Biochemist: A tyrosine sits beside a proline on one of the target's helices, with acidic residues on either side. What is this protein?

Structural biologist: It is a RelE/ParE family toxin from a type II toxin-antitoxin system in Chloroflexota, possibly just one domain. All the structures and binding changes we discuss come from computation, not experiment.

Biochemist: The target sequence is: MMLNERPEPVYEVKTASRRVERQLDKVDDEIYPKVAEAIESPADNPRPFGVKKLAGRVHRIRVGPYRIIYSIYDREKVVVIDKVDRRKERTHRQF

The starting design, an 83-residue minibinder, is: NELEEIIEELIRVLSEVPPESDRLLGIIISRFKRRLESGEASEEEIEAYIKLLIRVMRRSPAYDEYAAEFEELLRRVERIMEQ

Structure prediction before any mutation:
Amino acid sequence: MMLNERPEPVYEVKTASRRVERQLDKVDDEIYPKVAEAIESPADNPRPFGVKKLAGRVHRIRVGPYRIIYSIYDREKVVVIDKVDRRKERTHRQF
Amino acid sequence: NELEEIIEELIRVLSEVPPESDRLLGIIISRFKRRLESGEASEEEIEAYIKLLIRVMRRSPAYDEYAAEFEELLRRVERIMEQ
């Protein structure tokens, strides 16, 4: 379609559940655009600079005090956002 | 002022995008509207939202229907941000 020169996404990005949507809604106001950008960026590149593979298909990106956990499904060309949460400050603790 | 007029027009154009056609885009638009209505968003925060929405909208299937309006808004935003 030549009227439309928008980039096509390589991967579809979706949230795993409405719980993840509520987690995204709770992100602090001032950093929300950066967190939202990190959630959308896998559409173009599912393994951006700074991503960490945790186990199997599960990966993590950090944005300030937030962690975004997502799963990459390469055959399906899908990324599922599994969790968005804020790391609480911890002093010392035992495992 | 001119930034407020651009933002109002952007919200109008974005409000025509059905949430079911791109759910994550709809979530971001909803949050941006709430931040604008709060009156507490800085110019830097607003700019970050505009840039994000432009990138997401350009990838959205809804983009085709609103491309001319959206690109004109983008040009206006870039002009203001260069002042």

Its second and third helices face the toxin. The first round is Y49I, in helix 3, where the tyrosine rests against target Y32 and P33. What happens?

Structural biologist: Predicted affinity is higher, and this becomes the current lead. I49 keeps P33, while binder F32 now meets target Y32 and P33, binder E45 reaches E30, and binder A48 slips off P33. The smaller side chain probably makes room for the phenylalanine.

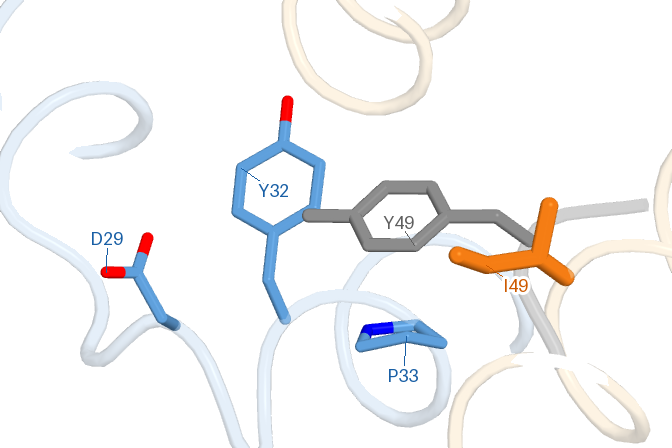
Y49I near target D29, Y32 and P33, with the old side chain gray, the new one orange and target residues blue. Each close-up shows one of several predicted models, with close polar atoms joined by dashes; the discussion ignores those that don't recur across predictions.

Biochemist: With I49 carried forward, what about R58K? That helix 3 arginine lies near target R6, a like charge.

Structural biologist: The prediction is essentially unchanged, so the current lead stays. Lysine makes no lasting target contact, and any relief of repulsion seems too small to matter.

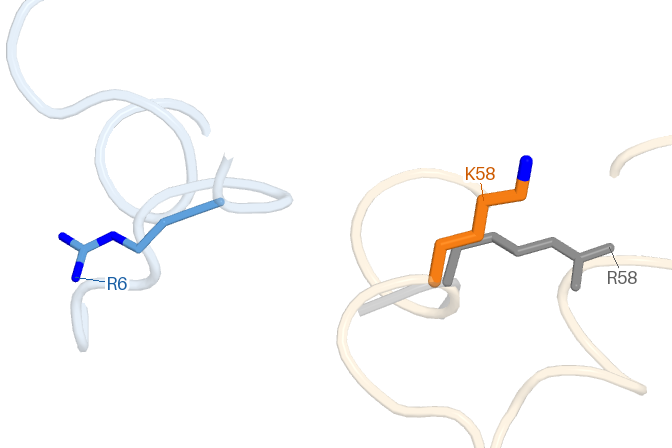
R58K beside target R6.

Biochemist: F32V changes the helix 2 phenylalanine lying against target Y32 and P33.

Structural biologist: It comes out behind in the prediction. Valine reaches neither, and although binder A48 returns to P33, binder L24 loses I39. A short branched side chain probably cannot replace a broad ring here.

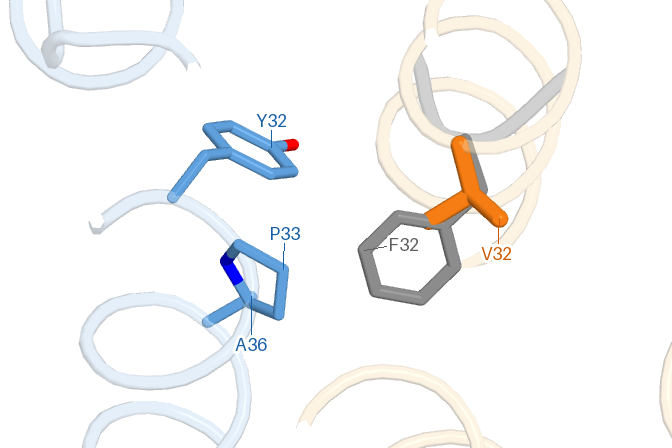
F32V with target Y32, P33 and A36.

Biochemist: What about L24I/E45P? Binder L24, in helix 2, touches target V13 and I39, and E45, in helix 3, touches E30.

Structural biologist: That is a large predicted loss. I24 keeps both partners and adds target K14, while P45 has no steady partner. Proline may disturb the helix, but the two substitutions cannot be judged separately.

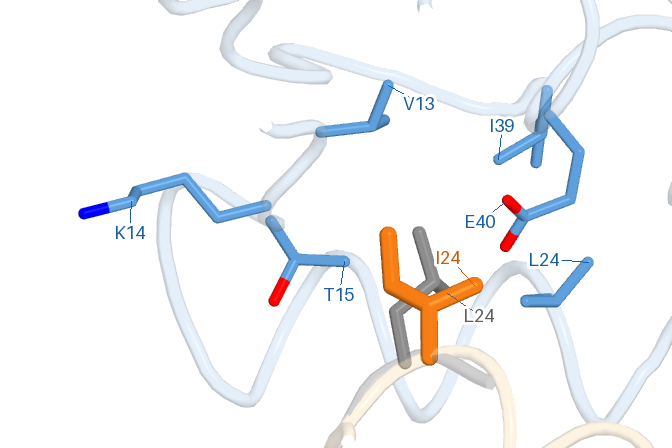
L24I among target V13, K14, T15 and I39.

Biochemist: R35S replaces a helix 2 arginine that lies against target D29 and forms a salt bridge with it.

Structural biologist: It is expected to be a much weaker binder. Serine makes no steady contact. It lacks both reach and charge, which suggests that pairing with D29 matters.

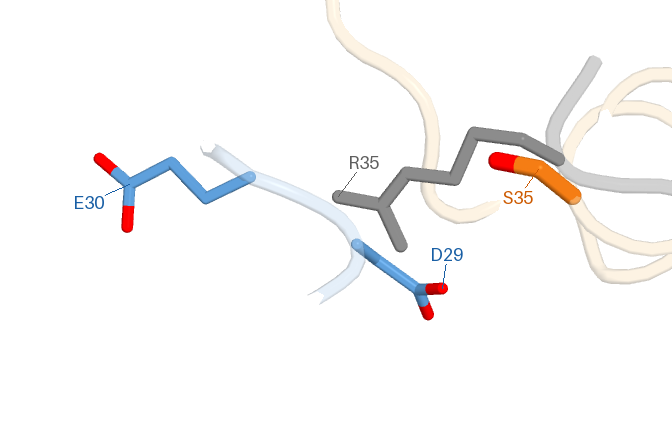
R35S near target D29 and E30.

Biochemist: And P61S, in the loop after helix 3, where the proline leans on target R6?

Structural biologist: Predicted affinity stays about level, and the substitution is not kept. Serine only grazes R6, so that contact appears to contribute little.

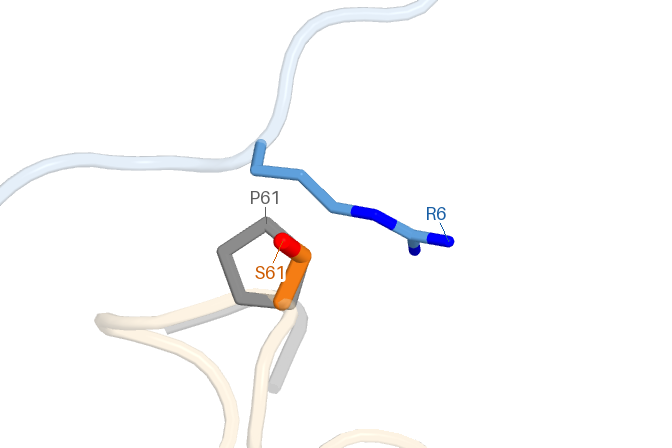
P61S beside target R6.

Biochemist: D64E lengthens a helix 4 aspartate that forms a salt bridge with target R6.

Structural biologist: The prediction hardly moves, and D64 stays. The glutamate has no steady partner, so this salt bridge looks dispensable, perhaps because it is exposed to water.

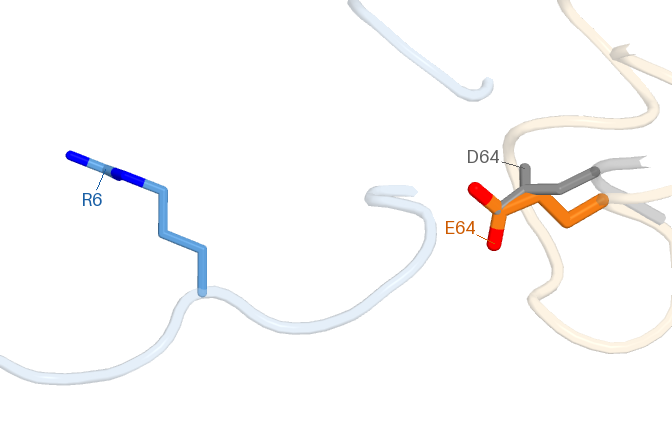
D64E beside target R6.

Biochemist: How does E45Y fare, replacing the glutamate that touches target E30?

Structural biologist: It falls far behind in the prediction. Tyrosine lies against target D29 and P33 instead. Elsewhere, binder A48 and Y63 gain contacts, but binder D22 approaches the like-charged E40, and binder R59 loses its hydrogen bond to the E40 backbone. The ring may nudge the binder into a poorer fit.

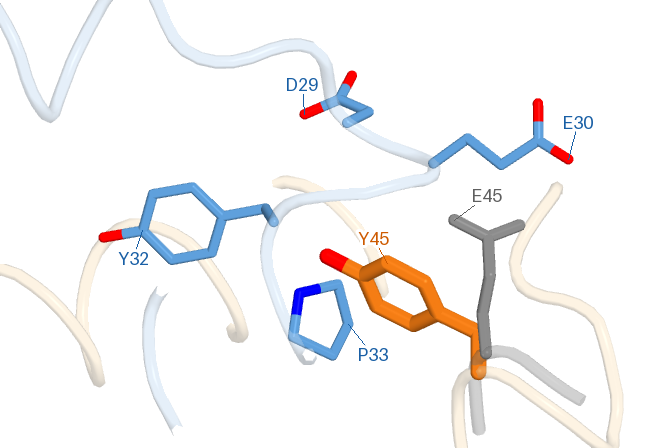
E45Y with target D29, E30, Y32 and P33.

Biochemist: L24K puts a charge on the binder where leucine touches target V13 and I39.

Structural biologist: Predicted affinity is much lower. Lysine leaves those residues for a salt bridge with target E40, while binder R35 loses its bridge to D29 and binder E45 loses E30. The new ion pair apparently cannot repay the lost hydrophobic packing and the disruption elsewhere.

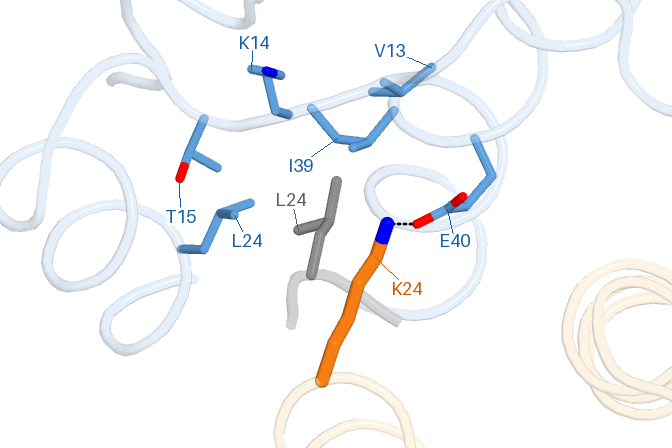
L24K with target V13, I39 and E40.

Biochemist: Consider F32L/E45S. The phenylalanine covers target Y32 and P33, and the glutamate touches E30.

Structural biologist: The pair gives a predicted loss. L32 holds only target Y32, S45 scarcely reaches E30, and binder L52 picks up P33. This fits a preference for the ring at binder position 32, though serine may share the cost.

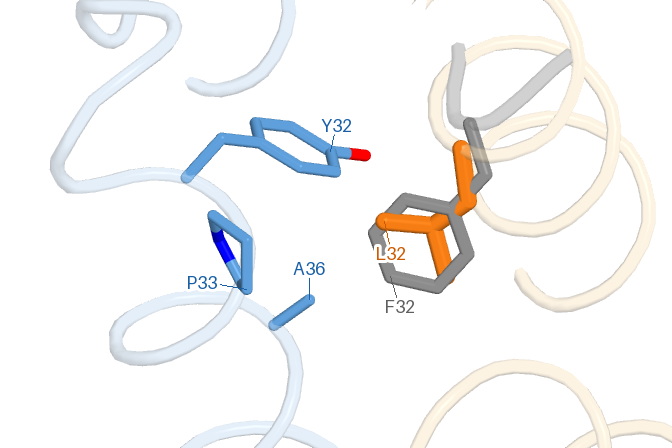
F32L with target Y32, P33 and A36.

Biochemist: A67E/V77I changes two helix 4 residues, neither in steady contact with the target.

Structural biologist: Expect a much weaker binder. Neither new residue engages the target, so the contacts do not explain it. An effect on the binder's own fold is possible.

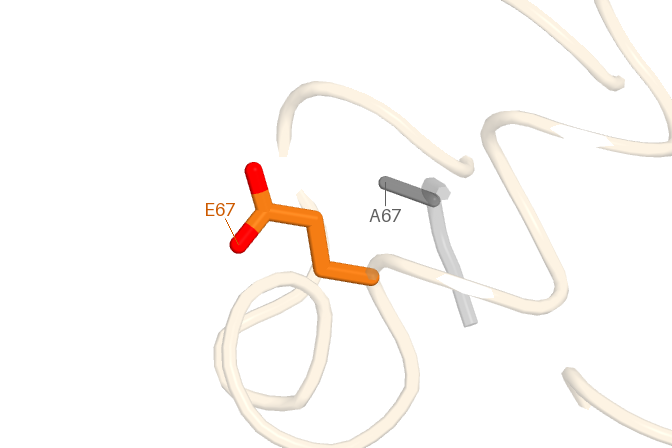
A67E, with the old binder laid onto the new pose and no target residue close enough to draw.

Biochemist: A48D/L52F is in helix 3. The alanine just brushes target P33, and the leucine lies on A36, E37 and E40.

Structural biologist: This comes out ahead in the prediction and becomes the current lead. D48 presses against target P33 and K34 and forms a salt bridge with K34, as does binder E44. F52 keeps the leucine's partners. Binder L25 gains E40 and binder D22 moves near it, while binder L24 loses I39 and I28 loses E40. Charge pairing and broader packing may both help, but neither substitution is tested alone.

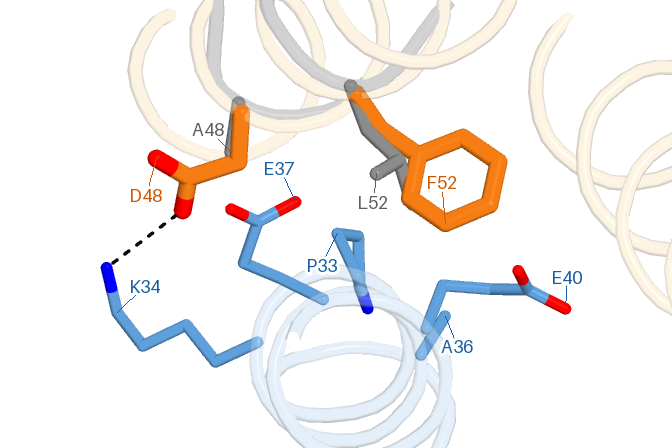
A48D/L52F with target P33, K34, A36, E37 and E40.

Biochemist: Building on I49, D48 and F52, what does E45K/D64E do? E45 touches target E30, and D64 now only skims M1 and L3.

Structural biologist: Predicted affinity drops sharply. K45 and binder R35 form salt bridges with E30, binder L24 regains I39, and E64 has no steady partner. However, binder E44 loses its bridge to K34, D48 stops packing there, and binder F32 loses A36. D64E was neutral on the earlier lead, which casts suspicion on the lysine, perhaps through the disturbance around K34.

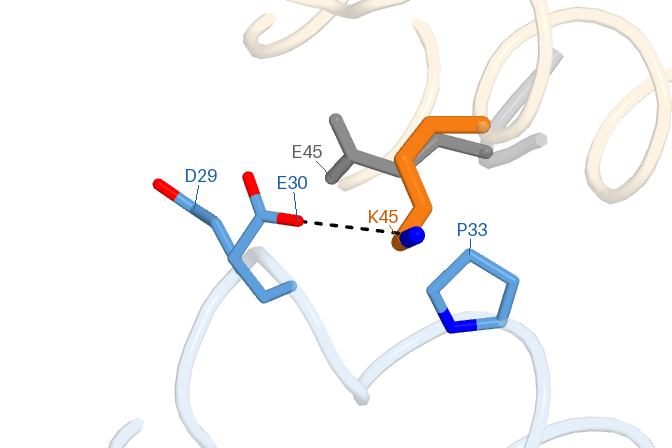
E45K near target D29, E30 and P33.

Biochemist: I28H changes a helix 2 isoleucine resting on target A36.

Structural biologist: That is a predicted loss. Histidine keeps A36, and also packs against and hydrogen-bonds to target Y32 and E40. Binder R31, R34 and R35 gain contacts, but binder L24 loses V13 and L25 loses E40. Burying a polar ring may cost more than its hydrogen bonds return.

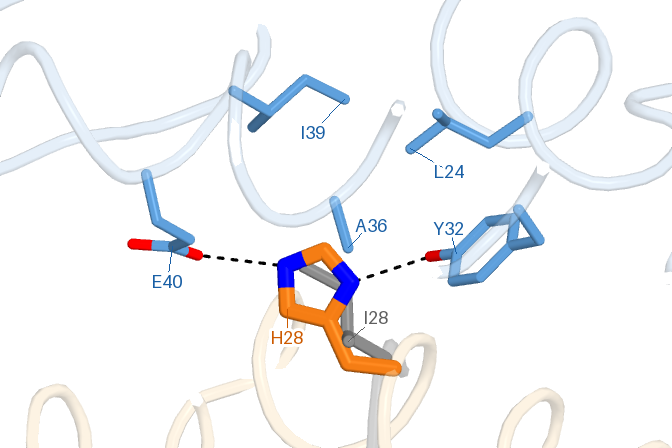
I28H with target Y32, A36 and E40.

Biochemist: What about R31N/F52I? R31, in helix 2, hydrogen-bonds to the backbone of target D25 and V27, pairs with D29 and lies against Y32. F52 covers A36, E37 and E40.

Structural biologist: It comes out far behind in the prediction, and the pose shifts. N31 hydrogen-bonds to target D25 and Y32 and still packs on Y32, but has no salt bridge. I52 touches P33 and E37. Binder V56 gains E40, while binder L25, E44 and E45 lose contacts. Losing the arginine's network is a plausible cause, though the lost ring could matter too.

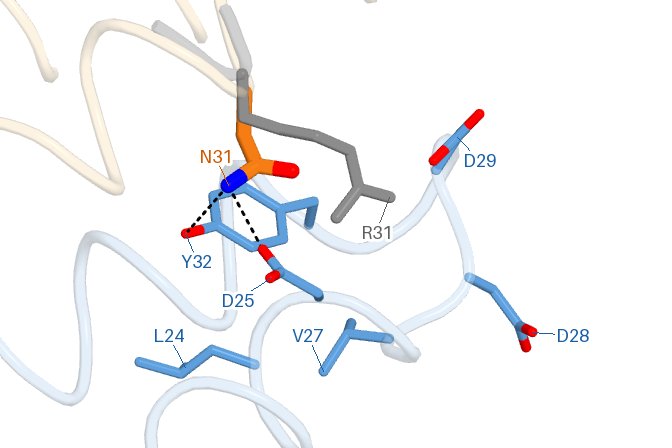
R31N with target D25, V27, D29 and Y32.

Biochemist: L25V/I28T alters two helix 2 residues, which touch target E40 and A36 respectively.

Structural biologist: Predicted affinity is lower. V25 hardly reaches E40, and T28 trades A36 for packing and a hydrogen bond with target Y32. Binder R31 and R59 gain contacts, but binder L24 again loses V13. As with histidine, polarity at position 28 may be unhelpful, although the valine clouds the comparison.

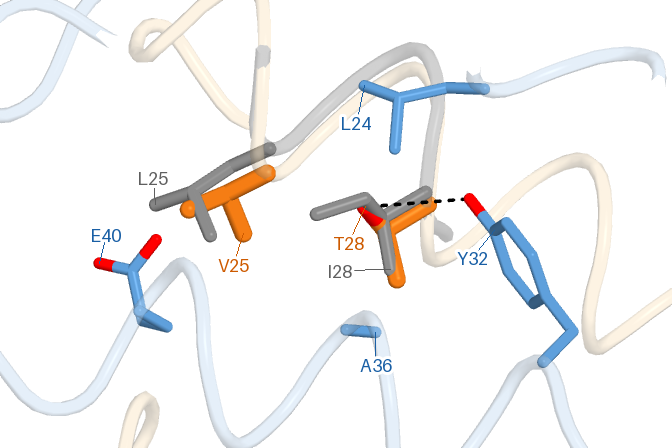
L25V/I28T with target L24, Y32, A36 and E40.

Biochemist: R31E reverses the charge of the binder arginine that engages target D25, V27, D29 and Y32.

Structural biologist: The predicted loss is large, and no reliable pose emerges, so new contacts cannot be described. Glutamate cannot donate those backbone hydrogen bonds and would probably be repelled by D29.

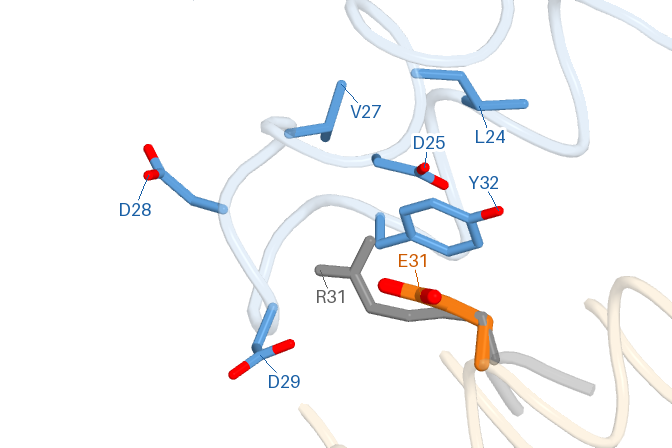
R31E, with the variant laid onto the earlier design's pose, near target D25, V27, D29 and Y32.

Biochemist: And D22M/R59I? D22, in a binder loop, sits near the like-charged target E40. R59, in helix 3, forms salt bridges with E40 and D44 and hydrogen-bonds to the E40 backbone.

Structural biologist: It is expected to bind much more weakly. M22 has no steady partner, I59 merely touches D44, and binder R55 replaces L25 in packing against E40. Losing the arginine's bonds probably outweighs any relief of repulsion, though the substitutions are not separated.

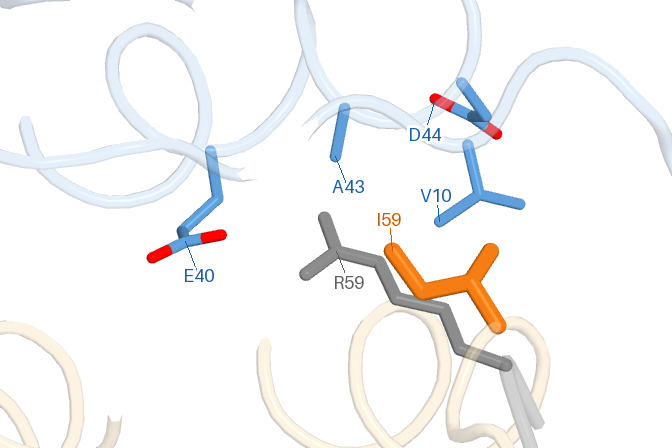
R59I with target E40, A43 and D44.

Biochemist: L24F enlarges the binder leucine that now touches target V13 and T15.

Structural biologist: It comes out behind in the prediction. Phenylalanine keeps both and adds target L24, I39 and I81, while binder D22 moves away from E40. The contacts alone do not explain the loss, though the ring may fit the hollow awkwardly.

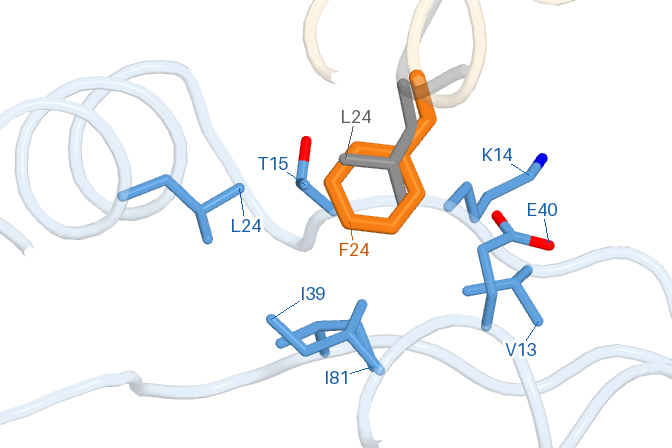
L24F among target V13, T15, L24, I39 and I81.

Biochemist: Which design is best overall?

Structural biologist: The one carrying A48D/Y49I/L52F. Its predicted affinity is much higher than the starting design's, and its interface is modelled with confidence.

The final sequence is: NELEEIIEELIRVLSEVPPESDRLLGIIISRFKRRLESGEASEEEIEDIIKFLIRVMRRSPAYDEYAAEFEELLRRVERIMEQ

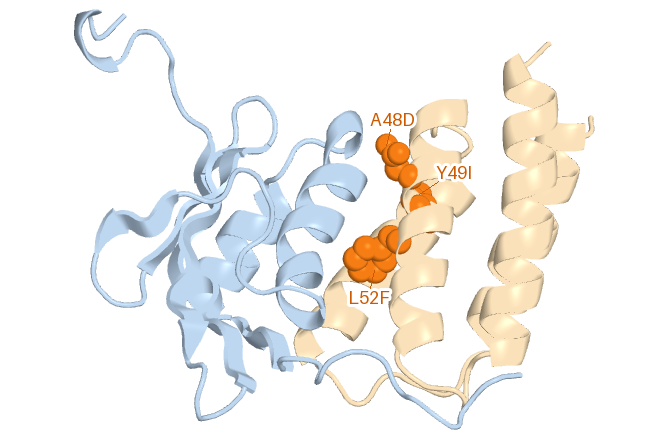
The final complex, with the target pale blue, the binder pale orange and side chains that differ from the start as orange spheres.

Biochemist: So what does this target want from a binder?

Structural biologist: The predictions favor a nonpolar core bordered by matched charges. In binder helix 2, that means leucine at 24 against target V13 and T15, isoleucine at 28 on A36, and phenylalanine at 32 over Y32, P33 and A36. In helix 3, they favor isoleucine at 49 on P33 and, as a pair, aspartate at 48 by K34 with phenylalanine at 52.

Binder R31 and R35 serve the acidic stretch around target D29, while R55 and R59 face E37, E40 and D44. The evidence is clearest for R31 and R35, each tested alone. Binder E45 is also worth keeping, since every variant replacing it has lower predicted affinity, whereas positions 58, 61 and 64 tolerate the substitutions tried singly.

The predictions argue against removing the anchoring arginines, shrinking F32, making position 28 polar, or putting charge or extra bulk at 24. An added contact is no guarantee of a predicted gain, especially when existing ones give way.